Nanobody variants against a STAS/SEC14 domain-containing protein

The target is a STAS/SEC14 domain-containing protein from Sphingomonadales, possibly one domain of it: MEQLERTQEIRTDRAHSELHFTIGGFWTLETMRKFLDELAKAATPFIKARETFSALGDLRHFVPQDRETADAIRQSLLLAQTNGLTRFAVVSESSLVRMQYRRITSGLDVEFFDTPSDAEEWLRTARAP

The starting nanobody, numbered sequentially along the chain: EVQLVESGGGLVQPGGSLRLSCAASGFEFEDYYMSWVRQAPGKGLEWIGRIDLLGDTEYNPSLKSLVTISRDNSKNTLYLQMNSLRAEDTATYYCAKVYWFTLDPGDISGMEYWGQGTTVTVSS

A model of the two together, with the target as the first chain:
């Protein structure tokens, strides 16, 4: 009950070519689709410049979502990969959220972290081919 | 308010060509994927193609050799060039603003706004 309020924040870091977002609480398919549209719009500066980018999702207050909502998230991530997304760092200590997101992110270069600082460090570590 | 206005339809003979236009207003046209869709009389919606922010296109495989989608972001206008038209291409043609970056380009639920359409009739 206590973490059911929907929260969202989007921030770009052009210096590191990173898209940062925070999501929390419970979502519907409709509200998630609107958020994903806003998130994709935040990526357009990278896409227009033909630059790759990475993303950090702070999911520490996020809860598992229903199947349709989770599928929408996966479709958005797969499209982001074709538009230049290279790495996606997910911040969550919840085993349930991590389990859902492992399915959502299957086939992508994704890692899970307990803290935003560890996630940022991983995103900025030299890339292995 | 988002508005999409299709034009350029009409009567054309088999084997002919036609260019349809979609004038967009009320949103940042350059920041969105756009799609063309058609509906033949008595049939369901058929996806034709999608164009991304950079002008790269993806087409329904059955129509790929017959159509070309382009966009002019300075005029907020989307185009559909159709060649070698056949009677089965008779349909109402719609442009659509893609609601979000949907991986499946034929997913109708990812298309947020639709125009009234422009009708193309291919007949002798």
């Amino acid at each position: 009950m206590e973490q059911l309020e929907r929260t969202q924040e989007i921030r770009t870091d052009r210096a590191h070519s990173e898209l940062h977002f925070t999501i929390g609480g419970f979502w519907t398919l409709e509200t998630m689709r609107k958020f994903l549209d806003e998130l994709a719009k935040a990526a357009t500066p990278f896409i227009k410049a033909r630059e790759t980018f990475s993303a950090l999702g702070d999911l520490r207050h996020f809860v598992p979502q229903d199947r349709e909502t989770a599928d929408a998230i996966r479709q958005s991530l797969l499209l982001a990969q074709t538009n230049g997304l290279t790495r996606f760092a997910v911040v969550s200590e919840s085993s349930l959220v991590r389990m859902q997101y492992r399915r959502i992110t299957s086939g992508l270069d994704v890692e899970f972290f307990d803290t935003p600082s560890d996630a940022e460090e991983w995103l900025r570590t030299a890339r292995a081919p | 308010e988002v508005q999409l206005v299709e034009s350029g339809g009409g009567l054309v003979q088999p084997g002919g060509s036609l260019r349809l236009s979609c004038a967009a207003s009320g949103f940042e046209f350059e920041d969105y994927y756009m799609s063309w869709v058609r509906q033949a009389p008595g049939k369901g919606l058929e996806w034709i193609g999608r164009i991304d922010l950079l002008g790269d296109t993806e087409y329904n495989p059955s129509l790929k050799s017959l159509v070309t989608i382009s966009r002019d972001n300075s005029k907020n206008t989307l185009y559909l060039q159709m060649n070698s038209l056949r009677a089965e291409d008779t349909a109402t043609y719609y442009c659509a603003k893609v609601y979000w970056f949907t991986l499946d380009p034929g997913d109708i639920s990812g298309m947020e706004y639709w125009g009234q359409g422009t009708t193309v009739t291919v007949s002798s």

Every structure, and every gain, loss or lack of change in binding, is computed rather than measured.

Round 1. The L103Y variant of the binder gains a great deal of predicted affinity. In CDR3, leucine lies against the target's helical residues L78 and L79; tyrosine keeps both and also reaches Q75. Binder W100 picks up target L79 and N83, while binder Y99 shifts from target R33 to D37. The ring probably covers more of this partly hydrophobic helix. This variant becomes the parent sequence, on which further edits are made.

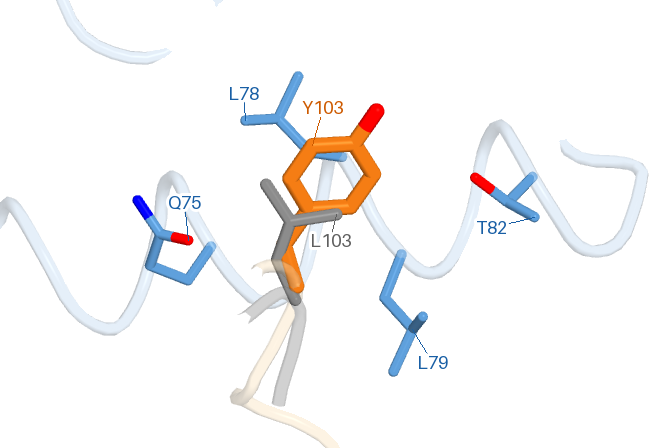
L103Y beside target Q75, L78 and L79, with the old side chain gray, the new one orange and target residues blue. In every panel, a dashed line is a polar contact in that particular model; the text follows the consensus of the predictions, so the two can differ.

Round 2. For this binder, T102R is predicted to hinder binding severely. The CDR3 threonine only grazes target L79, and the arginine variant cannot be placed reliably. A long, charged side chain may fit poorly beside that leucine, but no contacts confirm this.

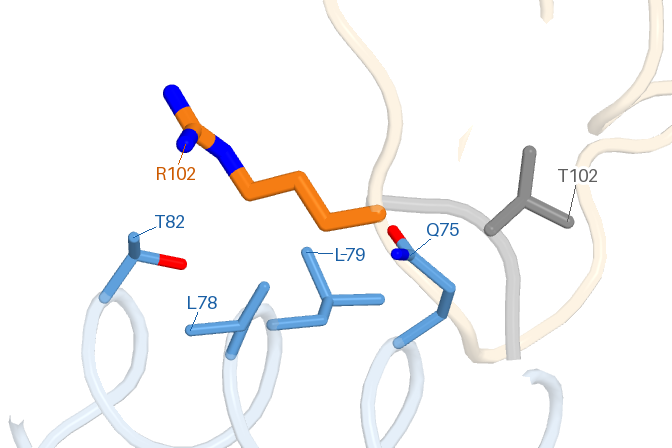
T102R near target Q75, L78 and L79.

Round 3. Predicted affinity after Y33L+L54E+F101E+Y103G is greatly reduced. In the parent sequence, Y33 in CDR1 touches target L79 and hydrogen-bonds to N83, L54 in CDR2 meets target K48 and R50, and F101 in CDR3 meets target R33. The variant has no dependable pose. Losing three aromatic rings, including Y103, plausibly strips away too much packing.

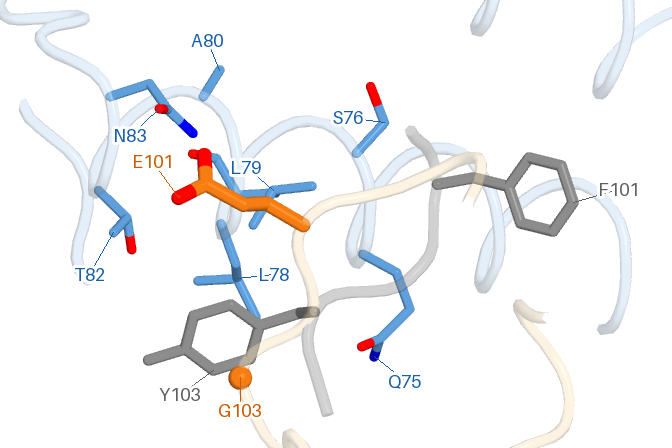
F101E+Y103G laid onto the parent's pose, near target Q75, S76, L78 and L79.

Round 4. With Y33R+L53K+Y99W+Y103Q, the modelled association seems to deteriorate sharply. Flexible polar side chains replace both tyrosines on target L79, a charge replaces the CDR2 leucine on target T44, and a larger ring faces target D37. No reliable complex emerges to show which change matters most.

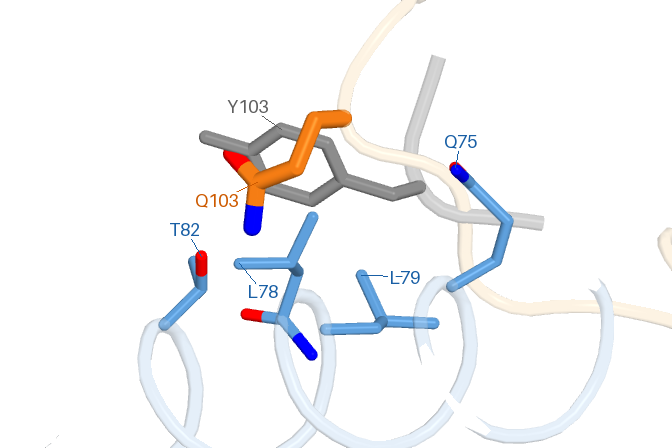
Y103Q laid onto the parent's pose, beside target Q75, L78 and L79.

Round 5. The Y33A+F101Y+T102L+D104S variant loses much of its predicted affinity. Alanine gives up Y33's contact with target L79 and its hydrogen bond to N83. In CDR3, Y101 adds target L36, L102 still only skims target L79, and S104 loses a faint touch on target Q75. Removing Y33 is the likeliest cost, although that edit is not isolated.

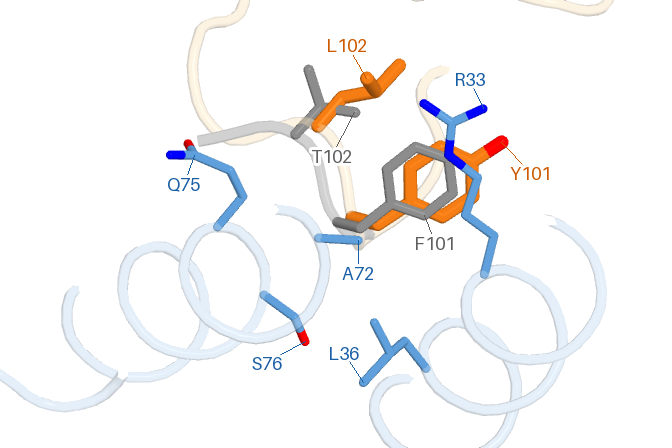
F101Y+T102L near target R33, L36, Q75 and S76.

Round 6. For this binder, E28D helps predicted binding. Both acids form a salt bridge from CDR1 to target K41, but aspartate also rests against the lysine, as binder D31 now does. The shorter side chain may let the loop sit closer. E28D joins L103Y in the parent sequence.

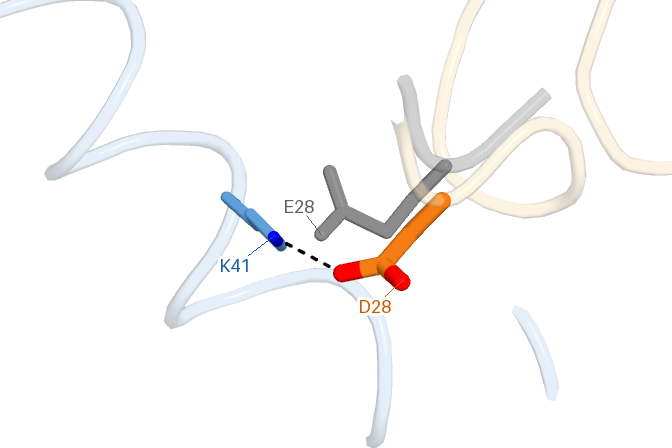
E28D beside target K41.

Round 7. Computed affinity after Y32F+L53W+L54K+S109M is far lower. Phenylalanine lacks the hydroxyl that probably makes binder Y32's hydrogen bond to target D37. In CDR2, tryptophan may crowd target T44 and I47, and lysine brings a like charge toward target R50. Binder S109 has no lasting contact to lose. Without a trustworthy pose, these explanations remain tentative.

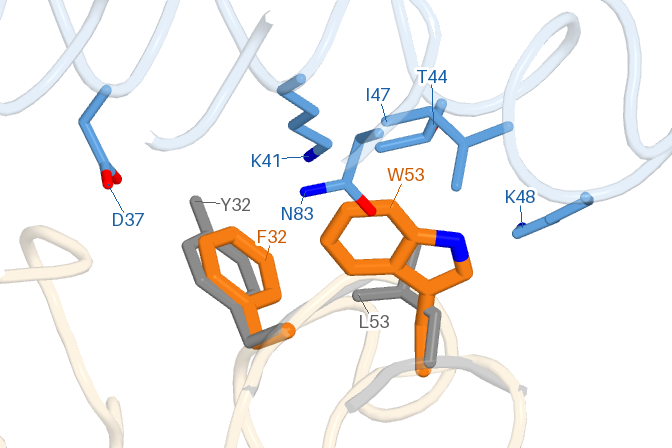
Y32F+L53W laid onto the parent's pose, near target D37, K41, T44 and I47.

Round 8. With F101Q, the predicted association seems to weaken greatly. Glutamine keeps the contact with target R33 and adds L36 and S76, including a backbone hydrogen bond to the latter. Elsewhere, binder E30, D31 and W100 lose packing on target K48, K41 and N83, respectively, and binder E112 approaches the similarly charged target D37. Local gains apparently come at the expense of the wider fit.

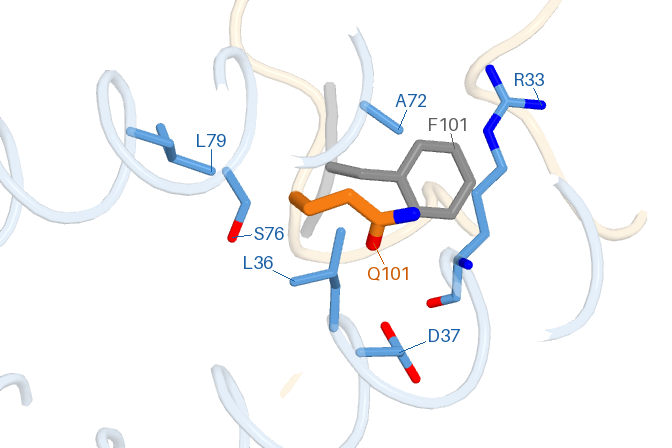
F101Q among target R33, L36, D37 and S76.

Round 9. The D31Y+Y32H+Y103L+D104N variant suffers a large loss of predicted affinity. In the parent sequence, D31 hydrogen-bonds to target T44 and forms a salt bridge with K48, which tyrosine cannot replace. The edits also alter the partner of target D37 and remove the ring favored in round 1. The pose is uncertain, but damage to both CDR1 and CDR3 is a reasonable reading.

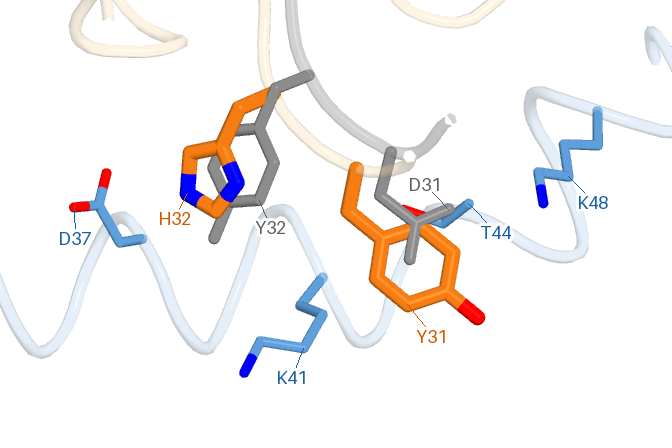
D31Y+Y32H near target D37, K41, T44 and K48.

Round 10. For this binder, E30D+D52T+L53I+E112D is expected to hinder binding. Binder D30 keeps the salt bridge to target K48 but no longer packs against it, while I53 adds that lysine to its contacts with target T44 and I47. Binder positions 52 and 112 have no steady contact either way. Packing is redistributed, with target R50 and N83 each losing a partner and L36 and S76 gaining one, so the contacts give no clear cause.

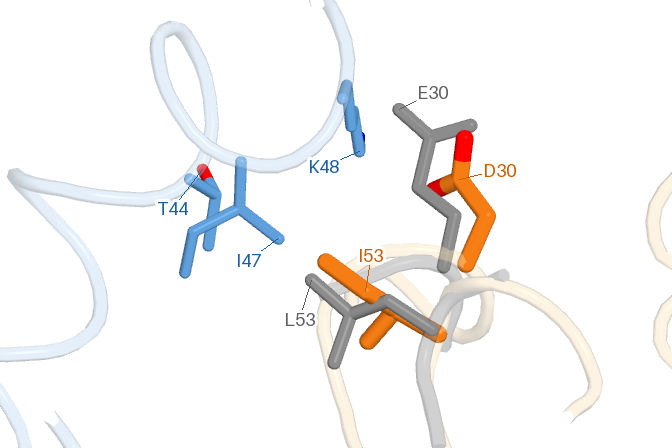
E30D+L53I beside target T44, I47 and K48.

Round 11. Predicted affinity after D28E+Y32H+G55D+Y103L is much reduced. Binder E28 and H32 disengage from target K41 and D37, forfeiting a salt bridge and a hydrogen bond. L103 retains target L78 and L79 but loses Q75, where the parent's tyrosine both packs and makes a backbone hydrogen bond. Binder position 55 stays off the interface. The separate losses probably add up.

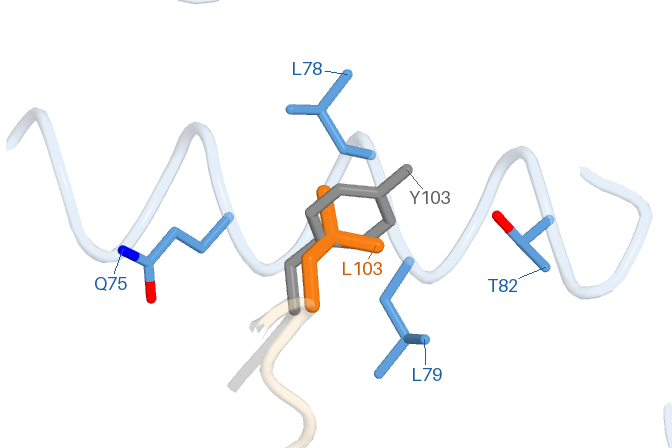
Y103L beside target Q75, L78 and L79.

Round 12. With Y103W, the modelled association seems to deteriorate. Tryptophan preserves the packing on target Q75, L78 and L79 and the backbone hydrogen bond to Q75, so the contacts do not explain the decline. Tyrosine, which stays in the parent sequence, may simply match this surface better in shape.

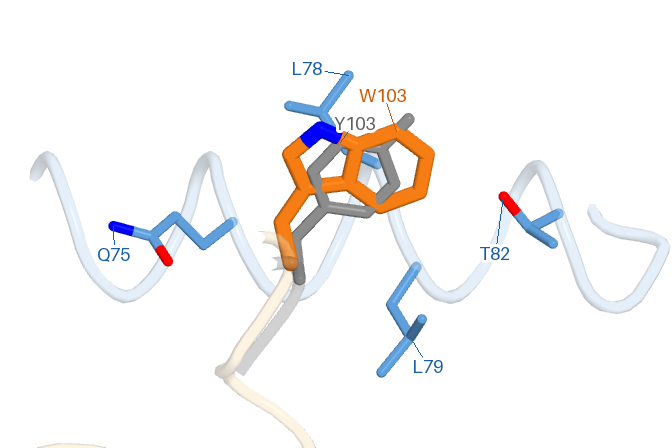
Y103W beside target Q75, L78 and L79.

Round 13. The D28E+T57A+F101W+T102M variant gains predicted affinity. W101 spans target R33 and L36, where the parent's phenylalanine meets only R33; a broad indole plausibly suits the arginine's long side chain and the nearby leucine. Binder M102 only brushes target L79, and A57 in CDR2 makes no steady contact. E28 keeps its salt bridge to target K41, although the packing gained in round 6 disappears, as does binder E30's bridge to target K48. This round alone cannot assign credit, and all four edits enter the parent sequence.

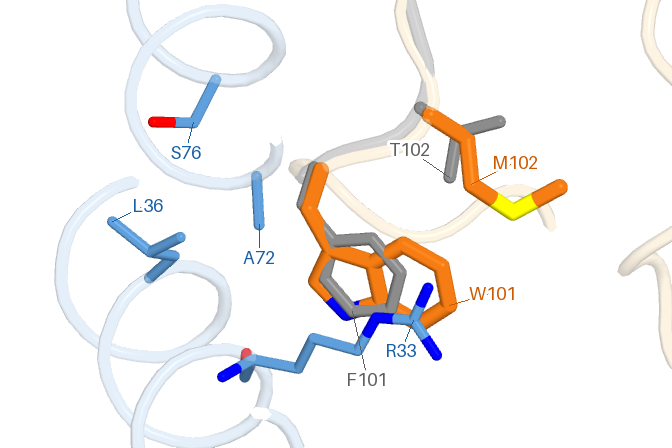
F101W+T102M near target R33, L36, A72 and S76.

Round 14. For this binder, E28D+E30D+W101F+D104N hinders predicted binding. D28 holds the bridge to target K41, D30 restores one to target K48, and N104 remains marginal. F101 trades target L36 for A72 and a backbone hydrogen bond with S76. Meanwhile, binder D31 loses its hydrogen bond to target T44, binder L53 leaves target I47, and binder E112 nears target D37. These costs may outweigh the recovered bridge.

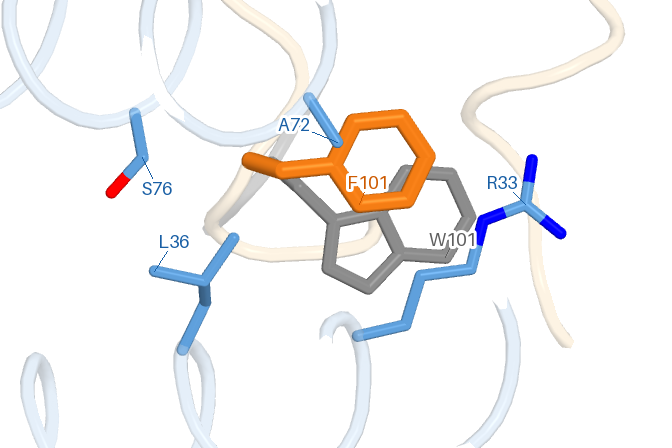
W101F near target R33, L36, A72 and S76.

Round 15. Computed affinity after W101F alone is greatly reduced, which isolates the value of tryptophan in this parent sequence. Phenylalanine keeps target R33 and L36 and even adds A72 and S76. However, the costs at binder D31, L53 and E112 recur, and binder W100 loses target N83. As with glutamine in round 8, the smaller side chain may let the loop settle toward target S76 while loosening the rest of the interface.

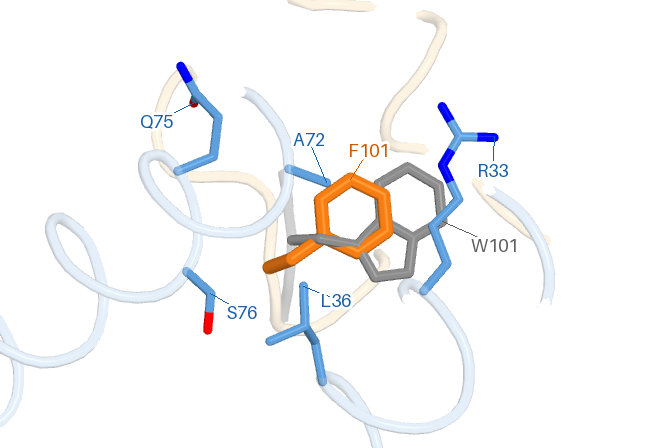
W101F among target R33, L36, A72, Q75 and S76.

Round 16. With W100V, the predicted association seems to deteriorate badly. This CDR3 tryptophan touches target D37, A40, I47, L79 and N83, linking both helical stretches of the site. Valine retains only A40 and the backbone hydrogen bond to D37, and binder D31 also loses target T44. Valine is probably too short to fill the space, and the parent sequence keeps W100.

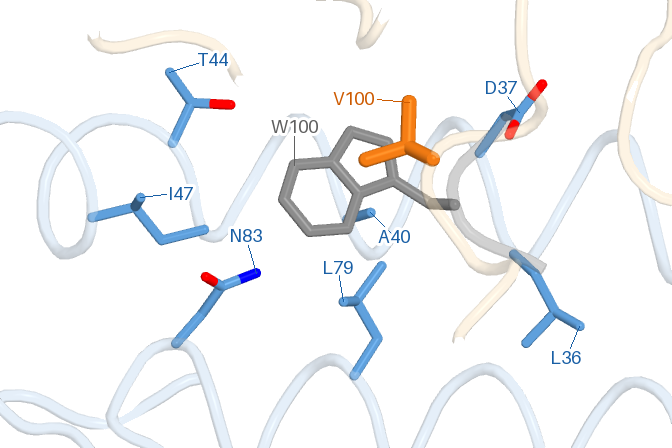
W100V among target D37, A40, I47, L79 and N83.

The best design comes from round 13. It carries T57A+F101W+T102M+Y103W's counterpart Y103, that is, T57A+F101W+T102M+L103Y relative to the start, has a confidently modelled interface, and is predicted to bind far better than the starting nanobody.

Its sequence: EVQLVESGGGLVQPGGSLRLSCAASGFEFEDYYMSWVRQAPGKGLEWIGRIDLLGDAEYNPSLKSLVTISRDNSKNTLYLQMNSLRAEDTATYYCAKVYWWMYDPGDISGMEYWGQGTTVTVSS

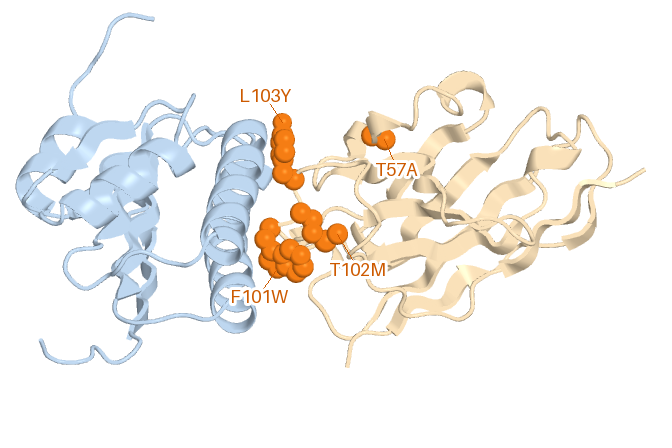
The final complex, with the target pale blue, the binder pale orange and side chains that differ from the start as orange spheres.

For this target, the predictions favor an aromatic CDR3: W100 between the helical stretches, W101 on target R33 and L36, and Y103 on target Q75, L78 and L79. Ring identity matters, since phenylalanine at 101 and tryptophan at 103 both fare worse. Around this core they favor CDR1 acids at 28 and 31 facing target K41 and K48, with aspartate preferred at 28 when changed alone. They also favor tyrosines at 32 and 33 hydrogen-bonding to target D37 and N83, and leucines at 53 and 54, though the evidence for these and for D31 comes from combined edits. They argue against shrinking the CDR3 aromatics, placing arginine at 102, and accepting extra local contacts that cost packing elsewhere or bring binder E112 toward target D37.